Engineer: The site on this non-specific lipid-transfer protein from Phaseoleae is mostly helical and uncharged, with many small or polar residues among its hydrophobic ones. How does a binder grip a surface with no charged side chains to pair with?

Analyst: It has to rely on shape, nonpolar packing and hydrogen bonds. All the structures and binding effects here are predicted, and none is measured.

Engineer: The target sequence is MATMGTRVSLLCIVWVVLGATSTPRAEAVVTCGQVVSNLTPCISYVMYGGTNVPDQCCNGIKNLYGLAQTTPDRQAVCNCIKNAVSGSGINYNPRNLNLAASLPKQCHVNIPYQISPSTDCNSVQ

The starting minibinder, 93 residues long and our first reference, is SKYEKKAEKVEKLLEEGKYDEADKLAEKLIKIADAKEDLYKLSGYYLYALFKLGPKYTKKYKKEIKDFLENGFNAKAFLKFLKLIKKMRKEAQ

Here is the predicted structure of the unmutated complex.
Amino acid sequence: MATMGTRVSLLCIVWVVLGATSTPRAEAVVTCGQVVSNLTPCISYVMYGGTNVPDQCCNGIKNLYGLAQTTPDRQAVCNCIKNAVSGSGINYNPRNLNLAASLPKQCHVNIPYQISPSTDCNSVQ
Amino acid sequence: SKYEKKAEKVEKLLEEGKYDEADKLAEKLIKIADAKEDLYKLSGYYLYALFKLGPKYTKKYKKEIKDFLENGFNAKAFLKFLKLIKKMRKEAQ
């Protein structure tokens, strides 16, 4: 009786620890293609400026905010944006980077991190 | 929808590096798109693929990319943009 109880307890502990550290449920379902496709209407404003943020840009930001429902999704969105900023060269021009960073406020969307090449996406909740 | 599933296949093919297959499927989808929103999805997949080539190409082809982004979410403009991306891939080899 005690030996069987001990074996069950050990197996439960191992299973919980392994499950907690390696669960595939923590993976994001949002892809970088989806991120950039929602932000495509924003790219012209960010790269070339203008007086007003296009309505389609704000709609895309709001849609993406709603699609990123889990912490892994929000971290994936963060990483996709960092990669897009770097790959587009937006970060070479401080004006363009500032325009990109201003979009959440202008579109009335609360993004819990700064849009910056130095943002730690792993800390995004 | 059948359109959305095929568009997602284009993204998968691009991620797998199967560029000829991706481009052929994308050309078909661009030609049958009913709305700008359909083209935004595909354009996002290809813009991200372009950004992965690096900022050198975004800078080099700035005017062509600007023209597409501002004037041309239609089939003709997108097919021209796709030809440009094919050219960039060859230059990056």

Tell me plainly whether K41->V + I65->A in the binder helps or harms binding.

Analyst: Harms, by prediction. Binder position 41, in helix 3, only grazes target S37 with either side chain. In helix 5, alanine gives up isoleucine's faint contact with target Y48, and binder K62 loses that tyrosine too. Less bulk may weaken local support, but either mutation could be responsible.

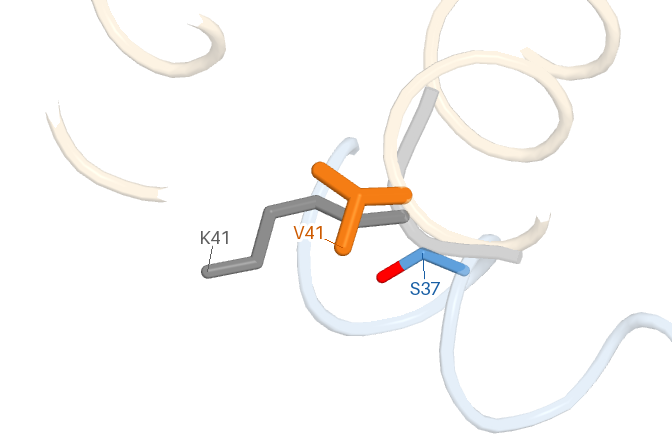
K41->V beside target S37, with the old side chain gray, the new one orange and target residues blue. Each close-up shows one of several predicted models, with close polar atoms joined by dashes; the text counts only contacts that most of the models share.

Engineer: Characterise the binding outcome of F51->N + K62->F.

Analyst: Severely impaired predicted binding, with no reliable pose. In the reference, binder F51 in helix 3 lies against target I43, A84, G87 and S88, while binder K62 leans on target Y48. A small amide probably covers the ring's patch poorly, though the two effects cannot be separated.

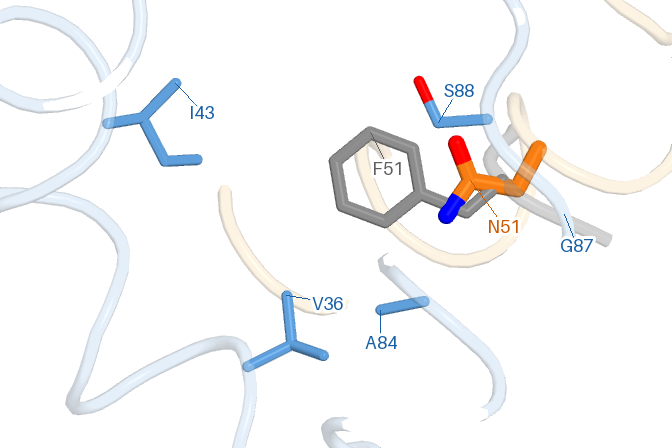
F51->N with target V36, I43, A84, G87 and S88.

Engineer: Up, down or flat: binding after G72->P + F73->L?

Analyst: Up, as predicted, so this design becomes the reference. Binder F73 rested on target T40, yet neither new loop residue holds a steady contact, so the contacts don't explain the gain. Proline may stiffen the loop, but the credit belongs to the pair.

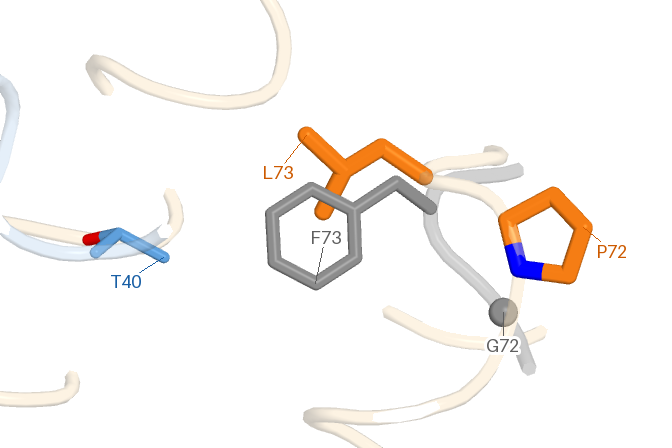
G72->P + F73->L near target T40.

Engineer: Relative to that reference, is F51->I a tighter or a looser binder?

Analyst: Much looser, in the prediction. Isoleucine keeps target A84 and G87 but loses I43 and S88. Binder Y40 picks up target Q56, while binder P55 leaves target G87 and Y92, and binder T58 loses its hydrogen bond to the G87 backbone. Hydrophobicity alone seems insufficient without the ring's flat face and reach.

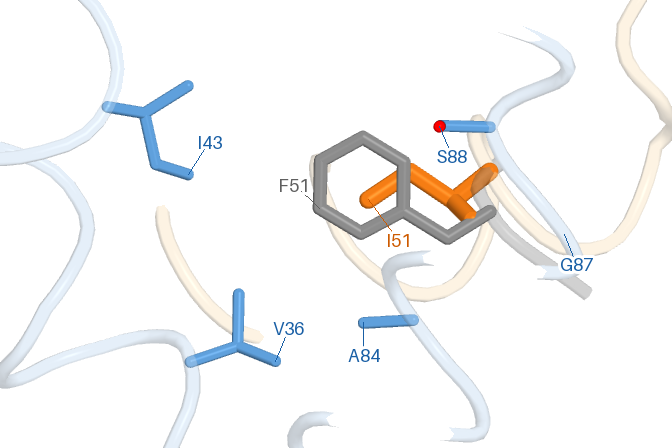
F51->I with target V36, I43, A84, G87 and S88.

Engineer: Does F51->Y + K66->F improve affinity?

Analyst: No, computed affinity drops steeply. Tyrosine retains target A84, G87 and S88 but loses I43, and binder P55 again comes away from its partners. Binder F66 in helix 5 adds target M47 and I90 to the lysine's contact with target Y48, without rescuing the design. The added hydroxyl may fit poorly, though F66 could share the blame.

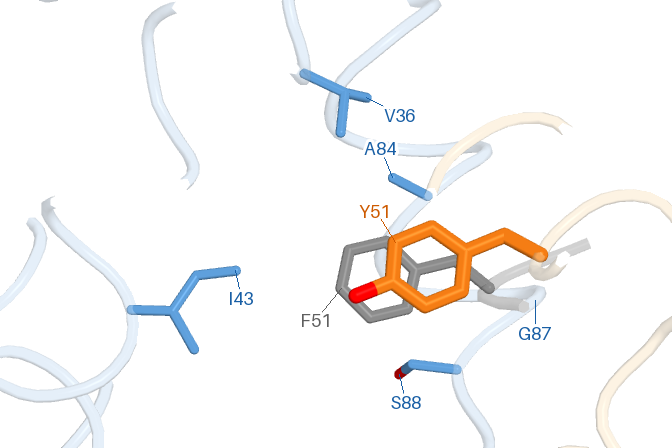
F51->Y with target V36, I43, A84, G87 and S88.

Engineer: Does P55->I help or harm?

Analyst: It harms predicted binding greatly, and no dependable pose emerges. Binder P55, in helix 4, sits against target G87 and Y92. Its compact ring may both fit that spot and set the local backbone in a way isoleucine cannot.

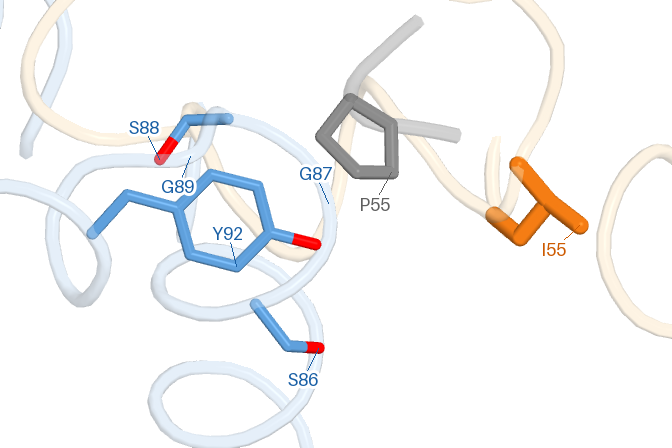
P55->I laid onto the earlier pose, with target S86, G87, S88, G89 and Y92.

Engineer: How would you characterise F51->K + K59->R?

Analyst: Heavily impaired binding is predicted, with the pose left uncertain. Binder K59 in helix 4 has no stable contact in the reference, whereas F51 covers the patch around target I43 and A84. Placing a charge on that uncharged patch is the likelier cost, though it isn't isolated.

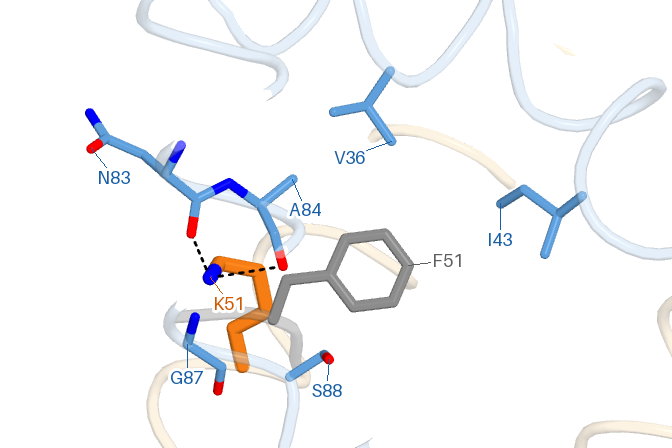
F51->K with target V36, I43, N83, A84, G87 and S88.

Engineer: Up, down or flat after Y40->V?

Analyst: Roughly flat, by prediction, and the reference stays. Binder Y40 in helix 3 lies on target T40 and P41, while valine merely brushes target S37. The aromatic ring appears dispensable here.

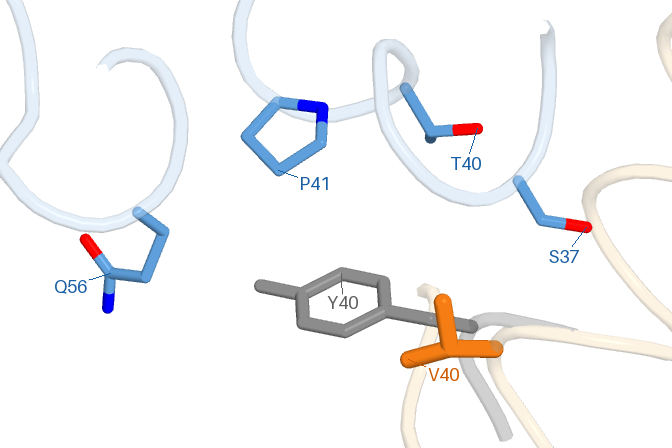
Y40->V with target S37, T40, P41 and Q56.

Engineer: Is S43->H + F51->Y tighter or looser than the reference?

Analyst: Predicted to be far looser, without a trustworthy pose. Binder S43 in helix 3 just skims target T40, so histidine might crowd it. Both designs with tyrosine at binder position 51 fare badly, which casts suspicion on it, but each carries a second mutation.

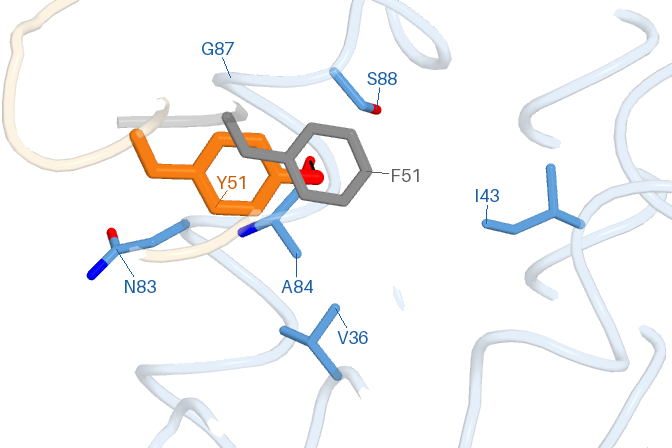
F51->Y with target V36, I43, N83, A84, G87 and S88.

Engineer: Does affinity improve with K59->E + E70->T?

Analyst: No, modelled affinity drops. Binder position 59 has no steady partner with either charge. In helix 5, binder E70 lightly touches target S44, and threonine rests on target Y48 instead. That exchange doesn't account for the decline.

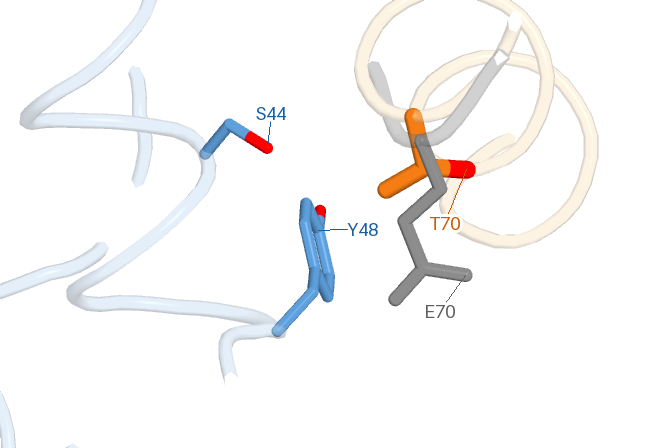
E70->T with target S44 and Y48.

Engineer: Plainly, does Y48->F + F51->L in the binder help or harm?

Analyst: It harms substantially in the prediction, and the pose shifts. Binder Y48 in helix 3 lies on target C32 and V36 and hydrogen-bonds to N83. Phenylalanine, lacking the hydroxyl, moves onto target I43, A84 and S88, much of F51's former place, while leucine moves to M47, S88 and I90. Binder E11 loses its hydrogen bonds and binder Y45 leaves target G33. The original pair may hold the helix in register.

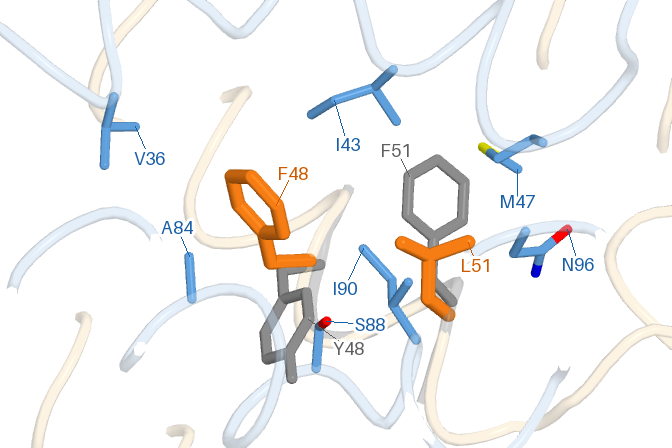
Y48->F + F51->L, the old binder laid onto the new pose, with target V36, I43, M47, A84, S88 and I90.

Engineer: What is the binding outcome of E11->S + F51->V?

Analyst: Greatly impaired predicted binding, in a different pose. Binder E11 in helix 1 hydrogen-bonds to target T31 and the backbone of G33, whereas the shorter serine holds nothing steadily. Valine abandons the ring's patch and only grazes target M47. Two separate anchors go together, so their shares are unknown.

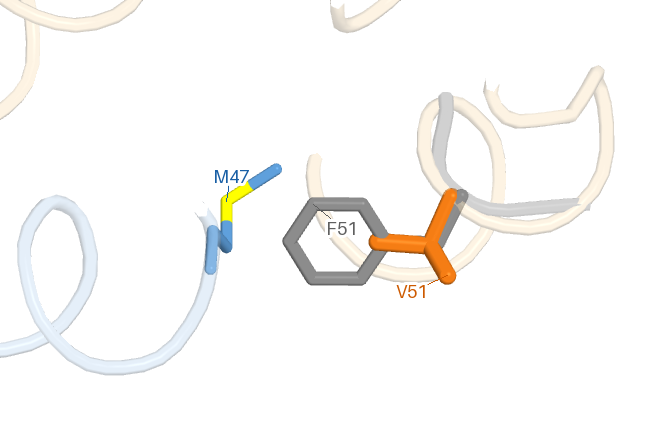
F51->V, the old binder laid onto the new pose, with target M47.

Engineer: And E70->S: up, down or flat?

Analyst: Sharply down in the prediction, with a shifted pose. Serine loses the glutamate's faint contact with target S44, which seems too little to explain it. Glutamate favors helices more than serine or threonine does, so it may be supporting the binder's own structure.

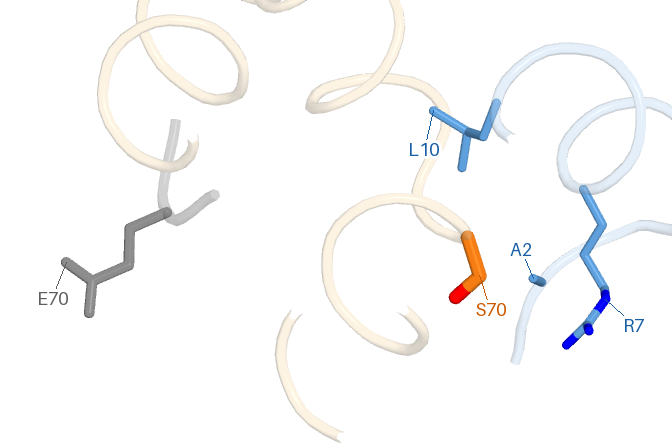
E70->S, the old binder laid onto the new pose, with target A2, R7 and L10.

Engineer: Is A35->S + Y40->L tighter or looser?

Analyst: Tighter, as computed, and this is the new reference. Binder position 35, in a loop, has no steady contact before or after. Binder L40 keeps the tyrosine's contact with target T40, drops P41 and makes a backbone hydrogen bond to S37. Leucine may let the helix settle while reaching further than valine, but S35 could contribute too.

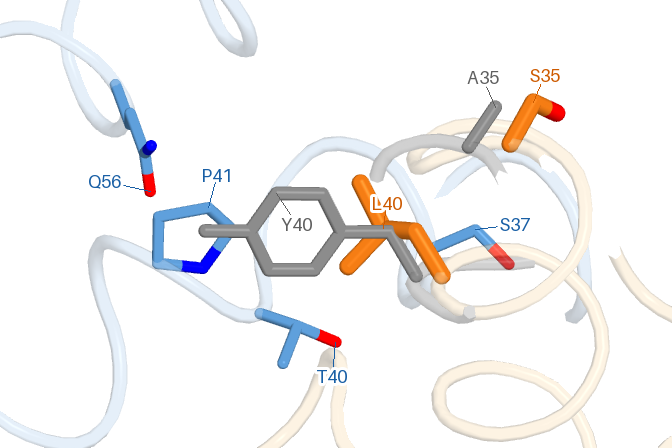
A35->S + Y40->L with target S37, T40, P41 and Q56.

Engineer: Does Y48->F + F51->W in the binder improve affinity?

Analyst: No, predicted affinity falls a long way. Binder F48 keeps target C32 and V36, and tryptophan keeps all of F51's partners and adds V36. Yet binder P55 loses target G87 and Y92, and binder E11 no longer packs against target T31. The larger ring may displace its neighbors, although the missing hydroxyl could also matter.

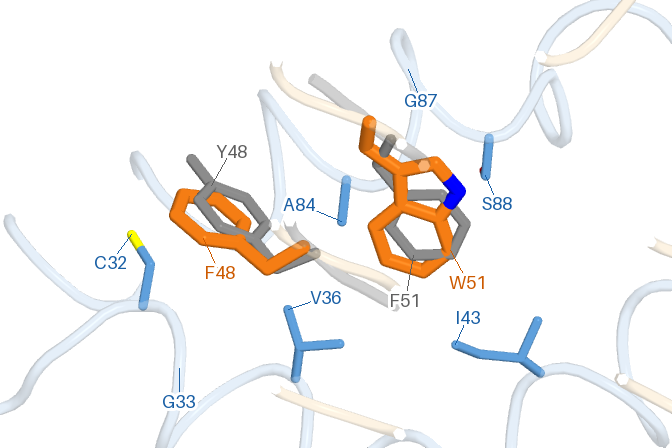
Y48->F + F51->W with target C32, G33, V36, I43, A84, G87 and S88.

Engineer: Is I65->V a help or a harm?

Analyst: A predicted harm. Both side chains only brush target Y48. Binder Y48 gains a hydrogen bond to target N83, but binder L40 leaves target T40 and binder K41 loses its backbone bond to target S37. Together with the alanine design, this suggests that bulk at position 65 supports the interface indirectly.

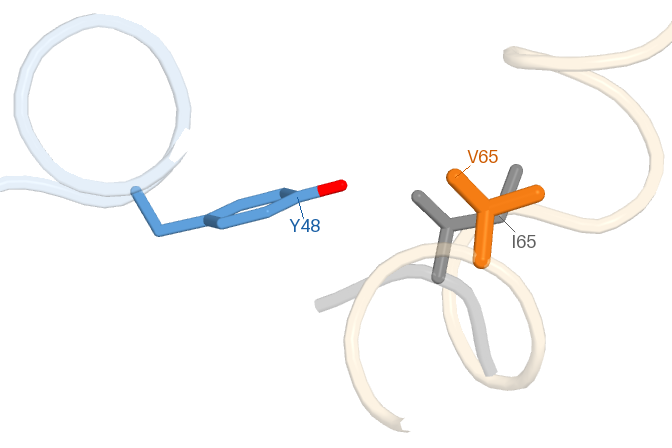
I65->V beside target Y48.

Engineer: Characterise binding with K62->P.

Analyst: Improved, by prediction, and it becomes the reference. Proline, like the lysine, only just reaches target Y48, but binder K59 now rests on target G89. Proline often suits the start of a helix, so it may steady helix 5 and position the neighboring helix 4.

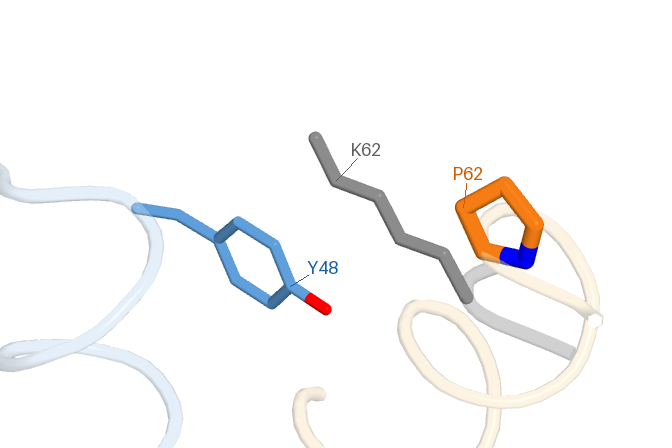
K62->P beside target Y48.

Engineer: Which way does binding go after T58->L?

Analyst: Far down, as modelled. Binder T58 in helix 4 lies against target S88 and hydrogen-bonds to the backbone of G87. Leucine keeps S88 and reaches target M47, but has no hydroxyl for that bond. Despite gains elsewhere, binder L40 loses target T40 and P41, and binder L47 loses target I43. A small polar side chain apparently fits better than extra hydrophobic bulk.

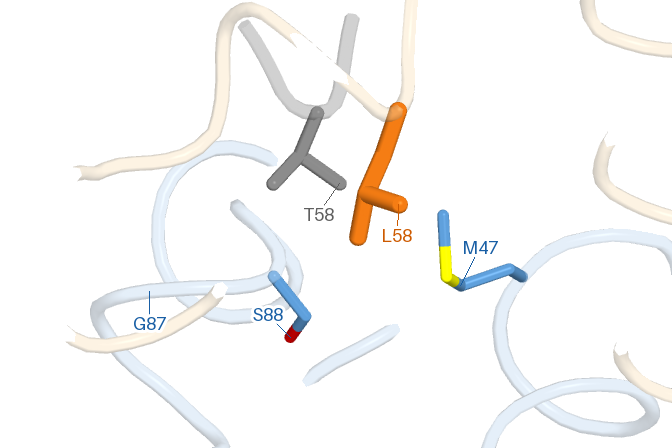
T58->L with target M47, G87 and S88.

Engineer: Against the current reference, is F51->I tighter or looser?

Analyst: Looser in the prediction, though less drastically than before. Isoleucine again keeps only target A84 and G87. Binder L47 loses target I43, and binder T58 switches its hydrogen bond from the backbone of target G87 to that of S88. The ring seems to position its neighbors in this background too.

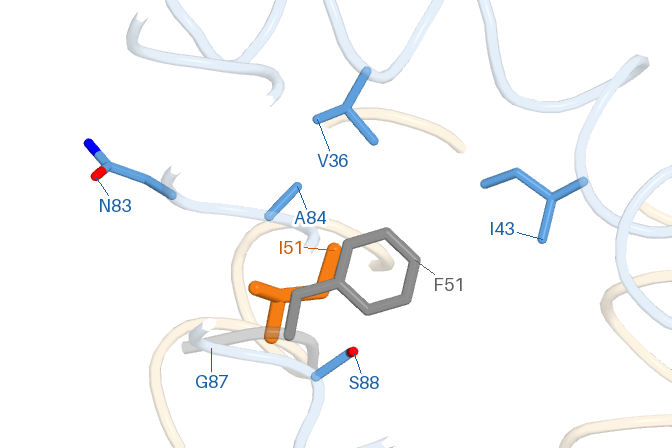
F51->I with target V36, I43, N83, A84, G87 and S88.

Engineer: Which design is best overall?

Analyst: The one carrying G72->P + F73->L, A35->S + Y40->L and K62->P. It is predicted to bind far better than the start, with a confidently modelled interface.

Its sequence is SKYEKKAEKVEKLLEEGKYDEADKLAEKLIKIADSKEDLLKLSGYYLYALFKLGPKYTKKYPKEIKDFLENPLNAKAFLKFLKLIKKMRKEAQ

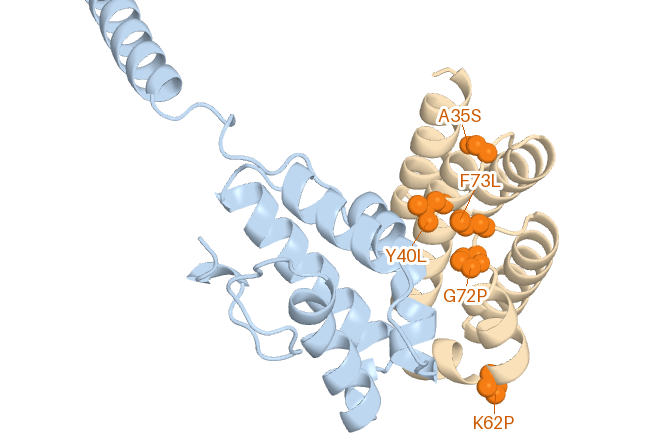
The final complex, with the target pale blue, the binder pale orange and side chains that differ from the start as orange spheres.

Engineer: What does this target want from a binder?

Analyst: The predictions favor a nonpolar core along binder helix 3: F51 over target I43, A84, G87 and S88, binder L47 on target V36, T40 and I43, and binder Y48 on target C32 and V36. Binder Y45 covers target G33, and binder L40 meets target T40 and P41, where no aromatic ring seems necessary.

Around that core, they favor compact P55 against target G87 and Y92, and hydrogen bonds from binder T58 to the target G87 backbone, binder E11 to target T31 and G33, and the binder K41 backbone to target S37. Binder K66 and L69 lie on target Y48, and binder K59 on target G89. Prolines suit binder positions 62 and 72, perhaps by limiting flexibility, and P72 ends up on target T40.

The predictions argue against replacing binder F51, since every design that does so loses ground, although only isoleucine appears alone. They also disfavor isoleucine at binder position 55, leucine at 58, and shorter side chains at 65 and 70, even though those last two hardly contact the target.